Researcher: The target is the HMA domain of disease resistance protein RGA5 from Oryza sativa subsp. japonica: RTKIVVKVHMPCGKSRAKAMALAASVNGVDSVEITGEDKDRLVVVGRGIDPVRLVALLREKCGLAELLMV

The starting antibody Fv, numbered sequentially along each chain, is: VH: QVQLQESGAGLVKPSETLSLTCGVAGGSIGYHIWSWIRQPPGKGLEWIGEIFGSIYTSYNPSLKSRVTISVDTSKSQFSLKLSSVTAADTAVYYCARLAEEFFYLFGLGYWGQGTLVTVSS VL: DIQMTQSPSILSASVGDRVTITCRASQSIGNQLAWYQQKPGKAPTLVIYDATKLLSGVPSRFSGTESGTEFTLTISSLQPDDFATYYCQQVYSNHVTFGQGTKLEIK

Predicted complex (target, then binder):
Amino acid sequence: RTKIVVKVHMPCGKSRAKAMALAASVNGVDSVEITGEDKDRLVVVGRGIDPVRLVALLREKCGLAELLMV
Amino acid sequence: QVQLQESGAGLVKPSETLSLTCGVAGGSIGYHIWSWIRQPPGKGLEWIGEIFGSIYTSYNPSLKSRVTISVDTSKSQFSLKLSSVTAADTAVYYCARLAEEFFYLFGLGYWGQGTLVTVSS
Amino acid sequence: DIQMTQSPSILSASVGDRVTITCRASQSIGNQLAWYQQKPGKAPTLVIYDATKLLSGVPSRFSGTESGTEFTLTISSLQPDDFATYYCQQVYSNHVTFGQGTKLEIK
């Protein structure tokens, strides 16, 4: 199992819901959670997840996204 | 393939609560935006509201004081309650889900067949 | 709230015609607009998402455009199956809104 942490700009509930829904749509994702004091960390757990594709998706739809951990 | 089906009473008395359930088959209830939409006979579509788990709920401002949308993950269902109904709430009610495919959030890509709810004495 | 204004309300056309339906947003919504087709007695079906992109399985005669706050749905050669009511929908804001609809009728 792989844990990926992405920093994403998610200023409101809808942007958080969109980010979680998009991340969950990626092949291999088992769970998605938002963490961090600022609620700007998207934690994605699964198997065989392509972190480049995940970050690219988040950047395109949600704006700034930064891979913090693989 | 995801399939949605509305269920609930088709006749509701004025001042009572309209209650509908949308059953979800062929897919997961989690990590999706679930919506309720209605359409009075012969009229256009009206968005009622949407929900994403415990993270996000939003309601049409004109209905907000009377609407509750909730999710029951154990039953793969989400629901609509609309309180204090009048004849103006007579409509076909649809449940729907936002489609997510190919890097984008789509519009409402999955719809139930719709159920007519009539508010009458 | 974001108002979506469709025009025309009713459009009469013949098979083979090129038709265009317009939807205008009361403020900027980026590309966060969808188009739906609805036939009598049936649920709406998604045709276009992100203003210009065809949903898989939708015939290529359907296309969408975006210019500022003006959005169009075009059917390049109208088929009998295309006579229906069309709705635009913005999904930009937390308070989603539909246009009032355009009924496309056979002339």

Modeller: Every structure and outcome here reflects a computational prediction of the interface, with no laboratory measurement behind it.

Researcher: What does VL Q32E do in CDR-L1?

Modeller: Computed binding stays about level, so the parent is kept. The glutamine's hydrogen bond to target Lys18 becomes a salt bridge, but adding charge to this existing polar contact brings no clear benefit.

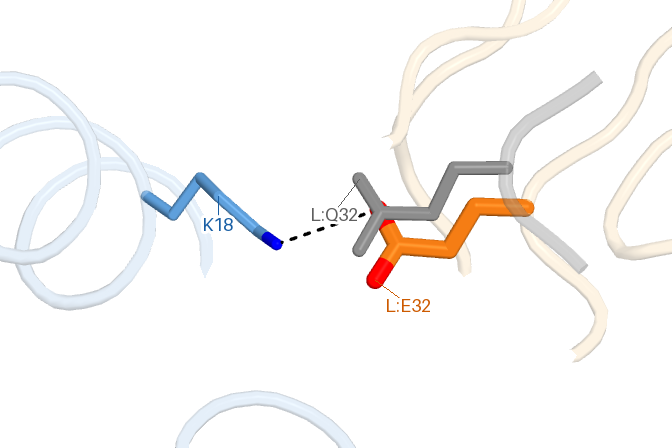
VL Q32E is shown with the old side chain in gray, the new one in orange and target Lys18 in blue. Dashes in these pictures mark polar contacts in a single prediction; the text counts only contacts that most of the models share.

Researcher: And VH Y104E in CDR-H3 with VL V91D in CDR-L3?

Modeller: Predicted binding hardly moves, and neither mutation is kept. VH Glu104 forms a salt bridge with target Lys61, where the tyrosine rested. VL Asp91 pairs with target Lys14 and Lys18, which the valine only grazed. These contacts look favorable and don't explain the flat result.

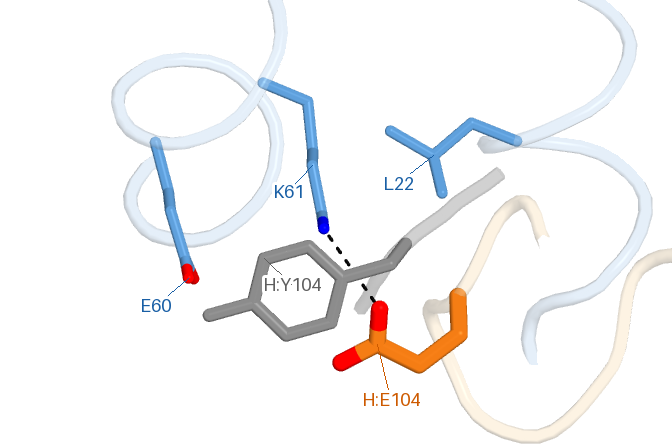
VH Y104E is shown with target Leu22, Glu60 and Lys61.

Researcher: What about VH Y31F in CDR-H1 with VH I55N in CDR-H2?

Modeller: That pair is predicted to weaken binding greatly, so it is dropped. In the parent, VH Tyr31 lies against target Met20, Ala24 and Val32 and hydrogen bonds to the Val32 backbone, while VH Ile55 touches target Arg16. The mutant cannot be placed reliably on the target, so its contacts are unknown.

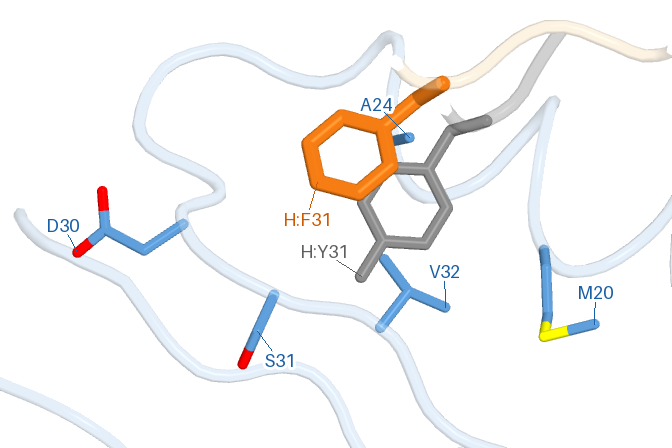
VH Y31F appears with target Met20, Ala24, Ser31 and Val32.

Researcher: How does VH Y56R in CDR-H2 fare with VL N94D in CDR-L3?

Modeller: Computed binding goes down sharply, and the parent stays. VH Tyr56 covers target Gly13, Lys14 and Ala17, whereas VL Asn94 only brushes Lys14. Arginine might be repelled by that lysine, but the mutant's modelled complex is too uncertain to tell.

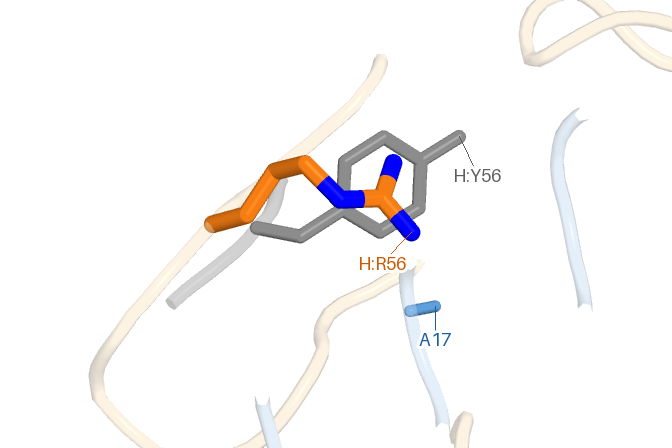
VH Y56R is shown with target Ala17, with the old binder laid onto the new pose.

Researcher: What happens with VH F103G in CDR-H3 and VL V96D in CDR-L3?

Modeller: Computed binding goes up, and this mutant becomes the parent. VL Asp96 makes a salt bridge to target Lys14, which valine scarcely reached. VH Gly103 gives up the ring's packing against target Arg53 and Leu57, while neighboring VH Phe102 gains a backbone hydrogen bond to Arg53. Either charge pairing or a freer loop could be responsible.

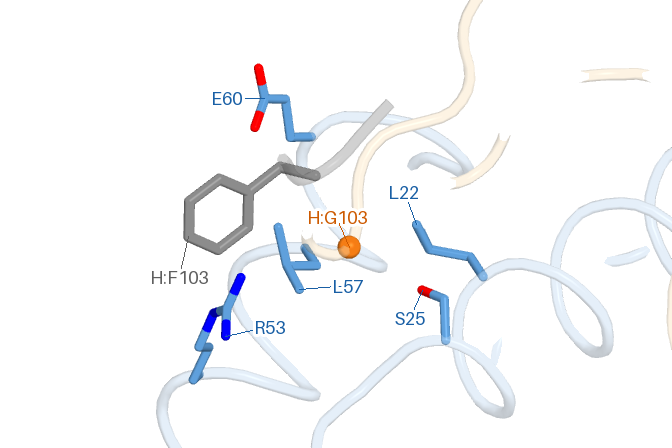
VH F103G is drawn with target Leu22, Ser25, Arg53 and Leu57.

Researcher: What about VL D50W in CDR-L2 with VL S93Y in CDR-L3?

Modeller: Predicted binding falls steeply, so both are discarded. VL Trp50 leans on target Lys61 but cannot replace the aspartate's salt bridge. VL Tyr93 retains the serine's backbone hydrogen bond to target Lys14, while VL Gln32 loses its bond to target Lys18. Lost charge pairing and added bulk are both plausible causes.

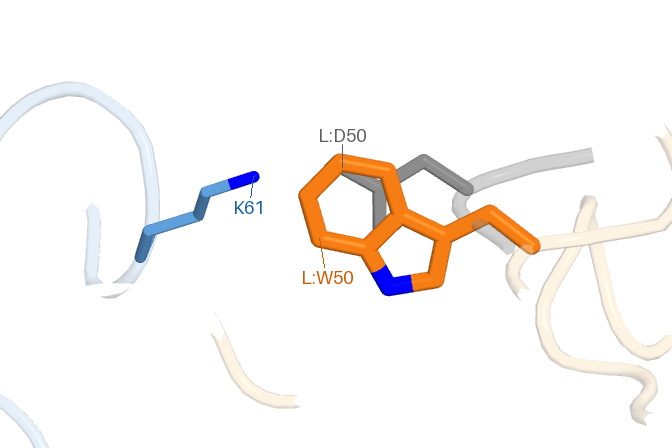
VL D50W is shown beside target Lys61.

Researcher: What do VH Y104E and VL V91D do on the current parent?

Modeller: Here they are predicted to strengthen binding, and both carry forward. VH Tyr104 makes only glancing contact in this parent, so the glutamate's salt bridge to target Lys61 may come at less cost in packing than before. VL Asp91 keeps a backbone hydrogen bond to target Lys18, adding a salt bridge there and a backbone bond to target Lys14. A pair's value can depend on the mutations around it.

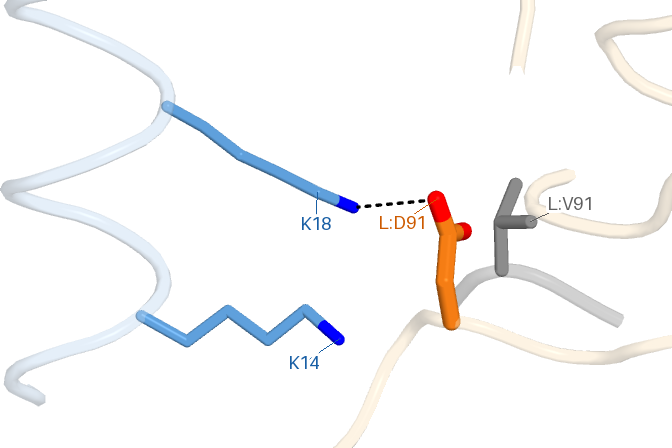
VL V91D appears with target Lys14 and Lys18.

Researcher: And VH Y31L with VL D91Q?

Modeller: There is little change in computed binding, and the parent stands. VH Leu31 still touches target Ala24 and Ser31 but loses Met20 and Val32. VL Gln91 rests against target Lys18 without the aspartate's polar bonds. The pose shifts, and new packing, including VH Ile33 against target Lys18 and Ala21, may compensate.

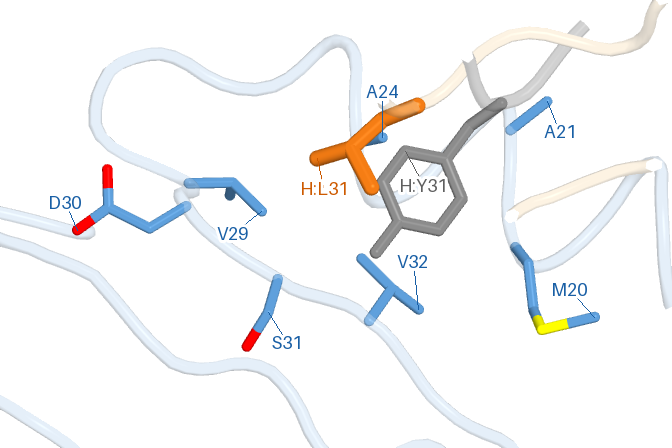
VH Y31L is drawn with target Met20, Ala24, Ser31 and Val32.

Researcher: How about VH E100W in CDR-H3 with VL S93E?

Modeller: A large drop in predicted binding rules this mutant out. VH Trp100 spreads from target Ala21 onto Lys18 and Leu22, and VH Leu105 loses its hold on those last two, which suggests crowding. VL Glu93 also lacks the serine's backbone hydrogen bond to target Lys14.

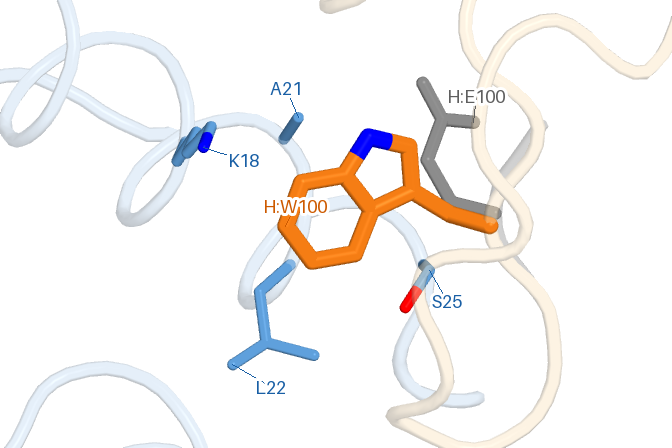
VH E100W is shown with target Lys18, Ala21, Leu22 and Ser25.

Researcher: What does VH Y31F do alone?

Modeller: It is predicted to weaken binding, so tyrosine stays. The ring still sits against target Met20, Ala24 and Val32, but the Ser31 contact and the hydrogen bond to the Val32 backbone disappear. The hydroxyl probably anchors the ring to this strand. Leucine was tolerated without it, though alongside another mutation and in a shifted pose.

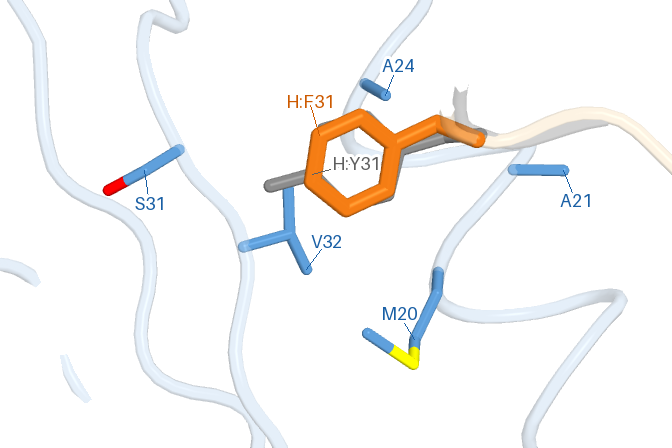
VH Y31F appears with target Met20, Ala21, Ala24, Ser31 and Val32.

Researcher: And VH E101S in CDR-H3 with VL N94D?

Modeller: Computed binding goes up slightly, making this the parent. VH position 101 only skims target Ser25 with either residue. VL Asp94 gains a hydrogen bond to the backbone of target Lys14, which asparagine hardly contacted. That may explain the gain, though neither mutation is isolated.

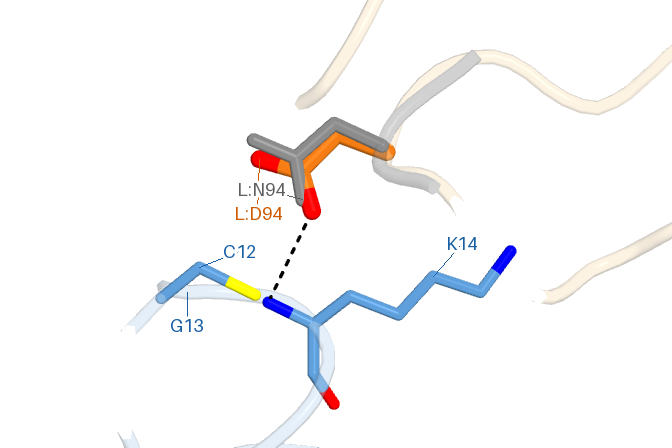
VL N94D is drawn with target Cys12, Gly13 and Lys14.

Researcher: What about VH E100I and VH F102G, both in CDR-H3?

Modeller: Together they leave predicted binding much the same, and the parent is retained. VH Ile100 touches target Ala21 as the glutamate did. VH Gly102 loses the ring's contact with target Asn27 and only grazes Arg53, while VH Gly103 loses a backbone hydrogen bond to target Ser25.

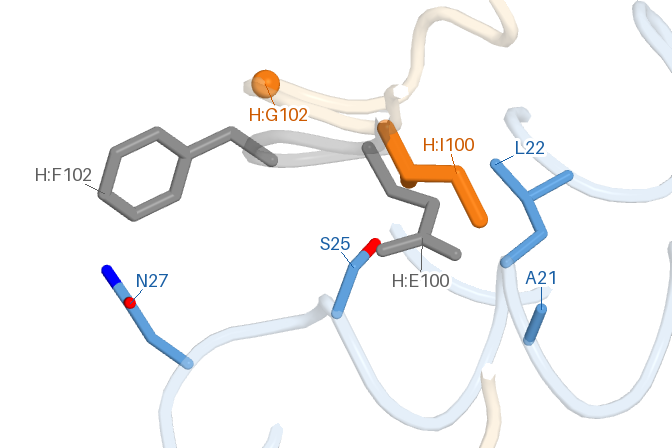
VH E100I and F102G are shown with target Ala21, Leu22, Ser25 and Asn27.

Researcher: How does VH Y56V combine with VH L105Y in CDR-H3?

Modeller: Computed binding goes far down, so neither is kept. VH Val56 loses the tyrosine's packing along target Gly13, Lys14 and Ala17. The antibody adopts a different pose, with VH Tyr105 against target Pro11, Cys12 and Ser15, whereas leucine lay on Lys18 and Leu22. The original side chains probably help seat it on this helix.

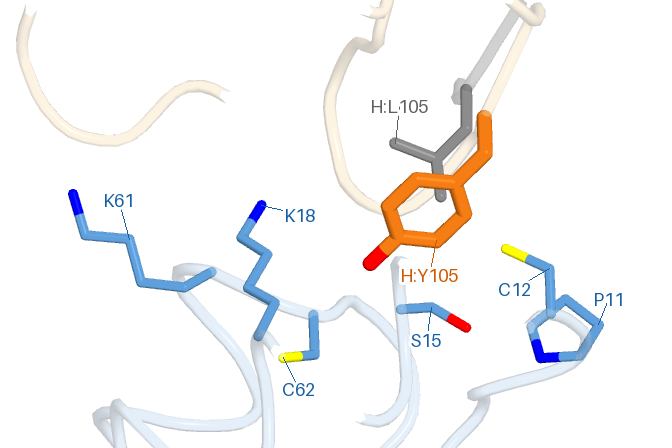
VH L105Y appears with target Pro11, Cys12, Ser15 and Lys18, with the old binder laid onto the new pose.

Researcher: And VH E100I by itself?

Modeller: Predicted binding holds about steady, so glutamate remains. Isoleucine extends the contact from target Ala21 to Leu22 and Ser25. Losses elsewhere may offset that, including the VH Gly103 backbone bond to target Ser25 and VH Tyr31 packing against target Met20.

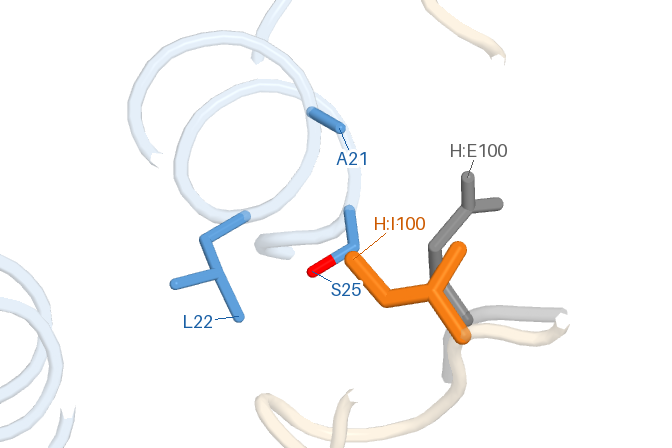
VH E100I is drawn with target Ala21, Leu22 and Ser25.

Researcher: What comes of VH E104F with VH L105D?

Modeller: They are predicted to weaken binding severely, and the parent stays. VH Phe104 trades the salt bridge with target Lys61 for a backbone hydrogen bond to it and contact with Leu22. VH Asp105 leaves target Lys18 and Leu22 for Lys61. A short, charged side chain probably suits the leucine's nonpolar site poorly, though either mutation could contribute.

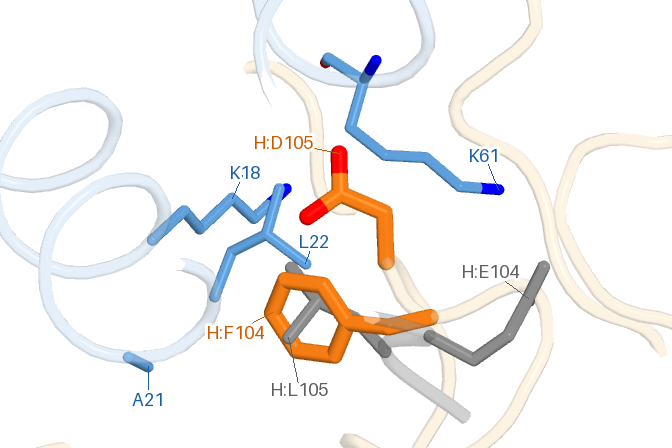
VH E104F and L105D are shown with target Lys18, Ala21, Leu22 and Lys61.

Researcher: And VH F102G by itself?

Modeller: Computed binding rises, and the mutant takes over as parent. In place of the ring's packing against target Asn27, the VH Gly102 backbone hydrogen bonds to target Arg53 and to the backbone of target Ser25. Glycine may let the loop settle closer. These bonds are absent when VH E100I accompanies it, which could explain why that pair gains nothing.

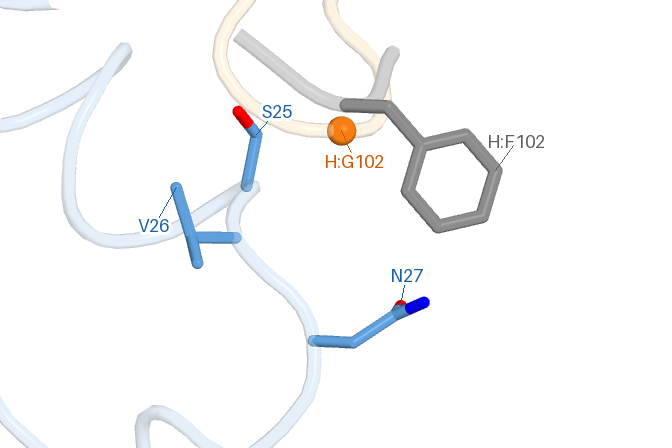
VH F102G appears with target Ser25, Val26 and Asn27.

Researcher: What does VL Q32E do on this parent?

Modeller: Predicted binding is again essentially unchanged, so glutamine stays. Salt bridges to target Lys18 and Lys61 replace the hydrogen bond to Lys18. The cost of stripping water from the new charge may cancel the attraction on both parents.

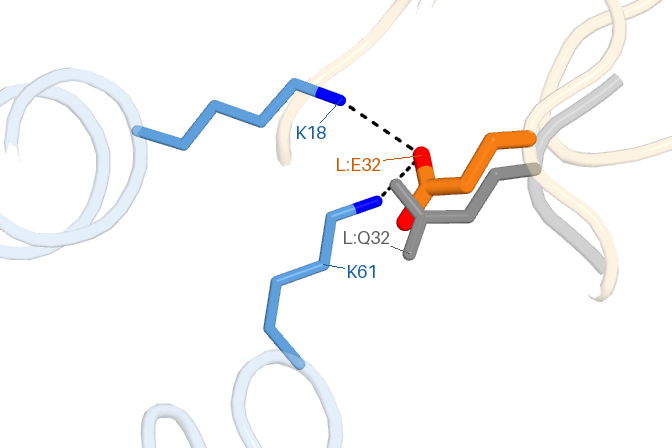
VL Q32E is drawn with target Lys18 and Lys61.

Researcher: Which design is best overall?

Modeller: It carries VH E101S, F102G, F103G and Y104E with VL V91D, N94D and V96D. Its computed binding is far above the starting design's, and its interface is predicted with confidence. Its sequence is: VH: QVQLQESGAGLVKPSETLSLTCGVAGGSIGYHIWSWIRQPPGKGLEWIGEIFGSIYTSYNPSLKSRVTISVDTSKSQFSLKLSSVTAADTAVYYCARLAESGGELFGLGYWGQGTLVTVSS VL: DIQMTQSPSILSASVGDRVTITCRASQSIGNQLAWYQQKPGKAPTLVIYDATKLLSGVPSRFSGTESGTEFTLTISSLQPDDFATYYCQQDYSDHDTFGQGTKLEIK

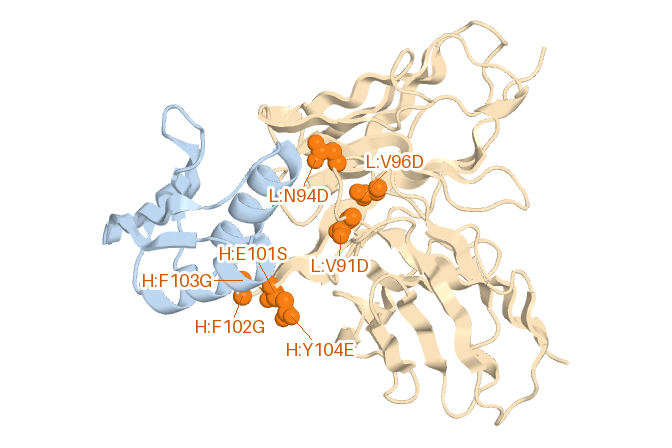
The whole final complex shows the target in pale blue and the binder in pale orange, with side chains that differ from the start as orange spheres.

Researcher: What does this target want from a binder?

Modeller: The predictions favor acidic side chains facing its lysines: VH Glu50 and VL Asp96 at target Lys14, VL Asp91 at target Lys18, and VL Asp50 at target Lys61. Extra salt bridges don't always help, and neutral VL Gln32 does as well as glutamate. VH Glu104 and VL Asp94 arrive in favorable pairs but are not among the final model's main contacts.

They also favor aromatic and nonpolar packing along the target helix from Gly13 to Ser25, supplied by VH Tyr31, Ile33, Phe52, Tyr56 and Leu105, with VH Tyr31 also bonding to the target Val32 backbone. Glycines at VH 102 and 103 appear to let the loop's own backbone reach target Ser25 and Arg53.

The predictions disfavor phenylalanine at VH 31. On the less direct evidence of paired mutations, they also argue against replacing VH Tyr56 or Leu105, and against bulky rings at VH 100, VL 50 or VL 93.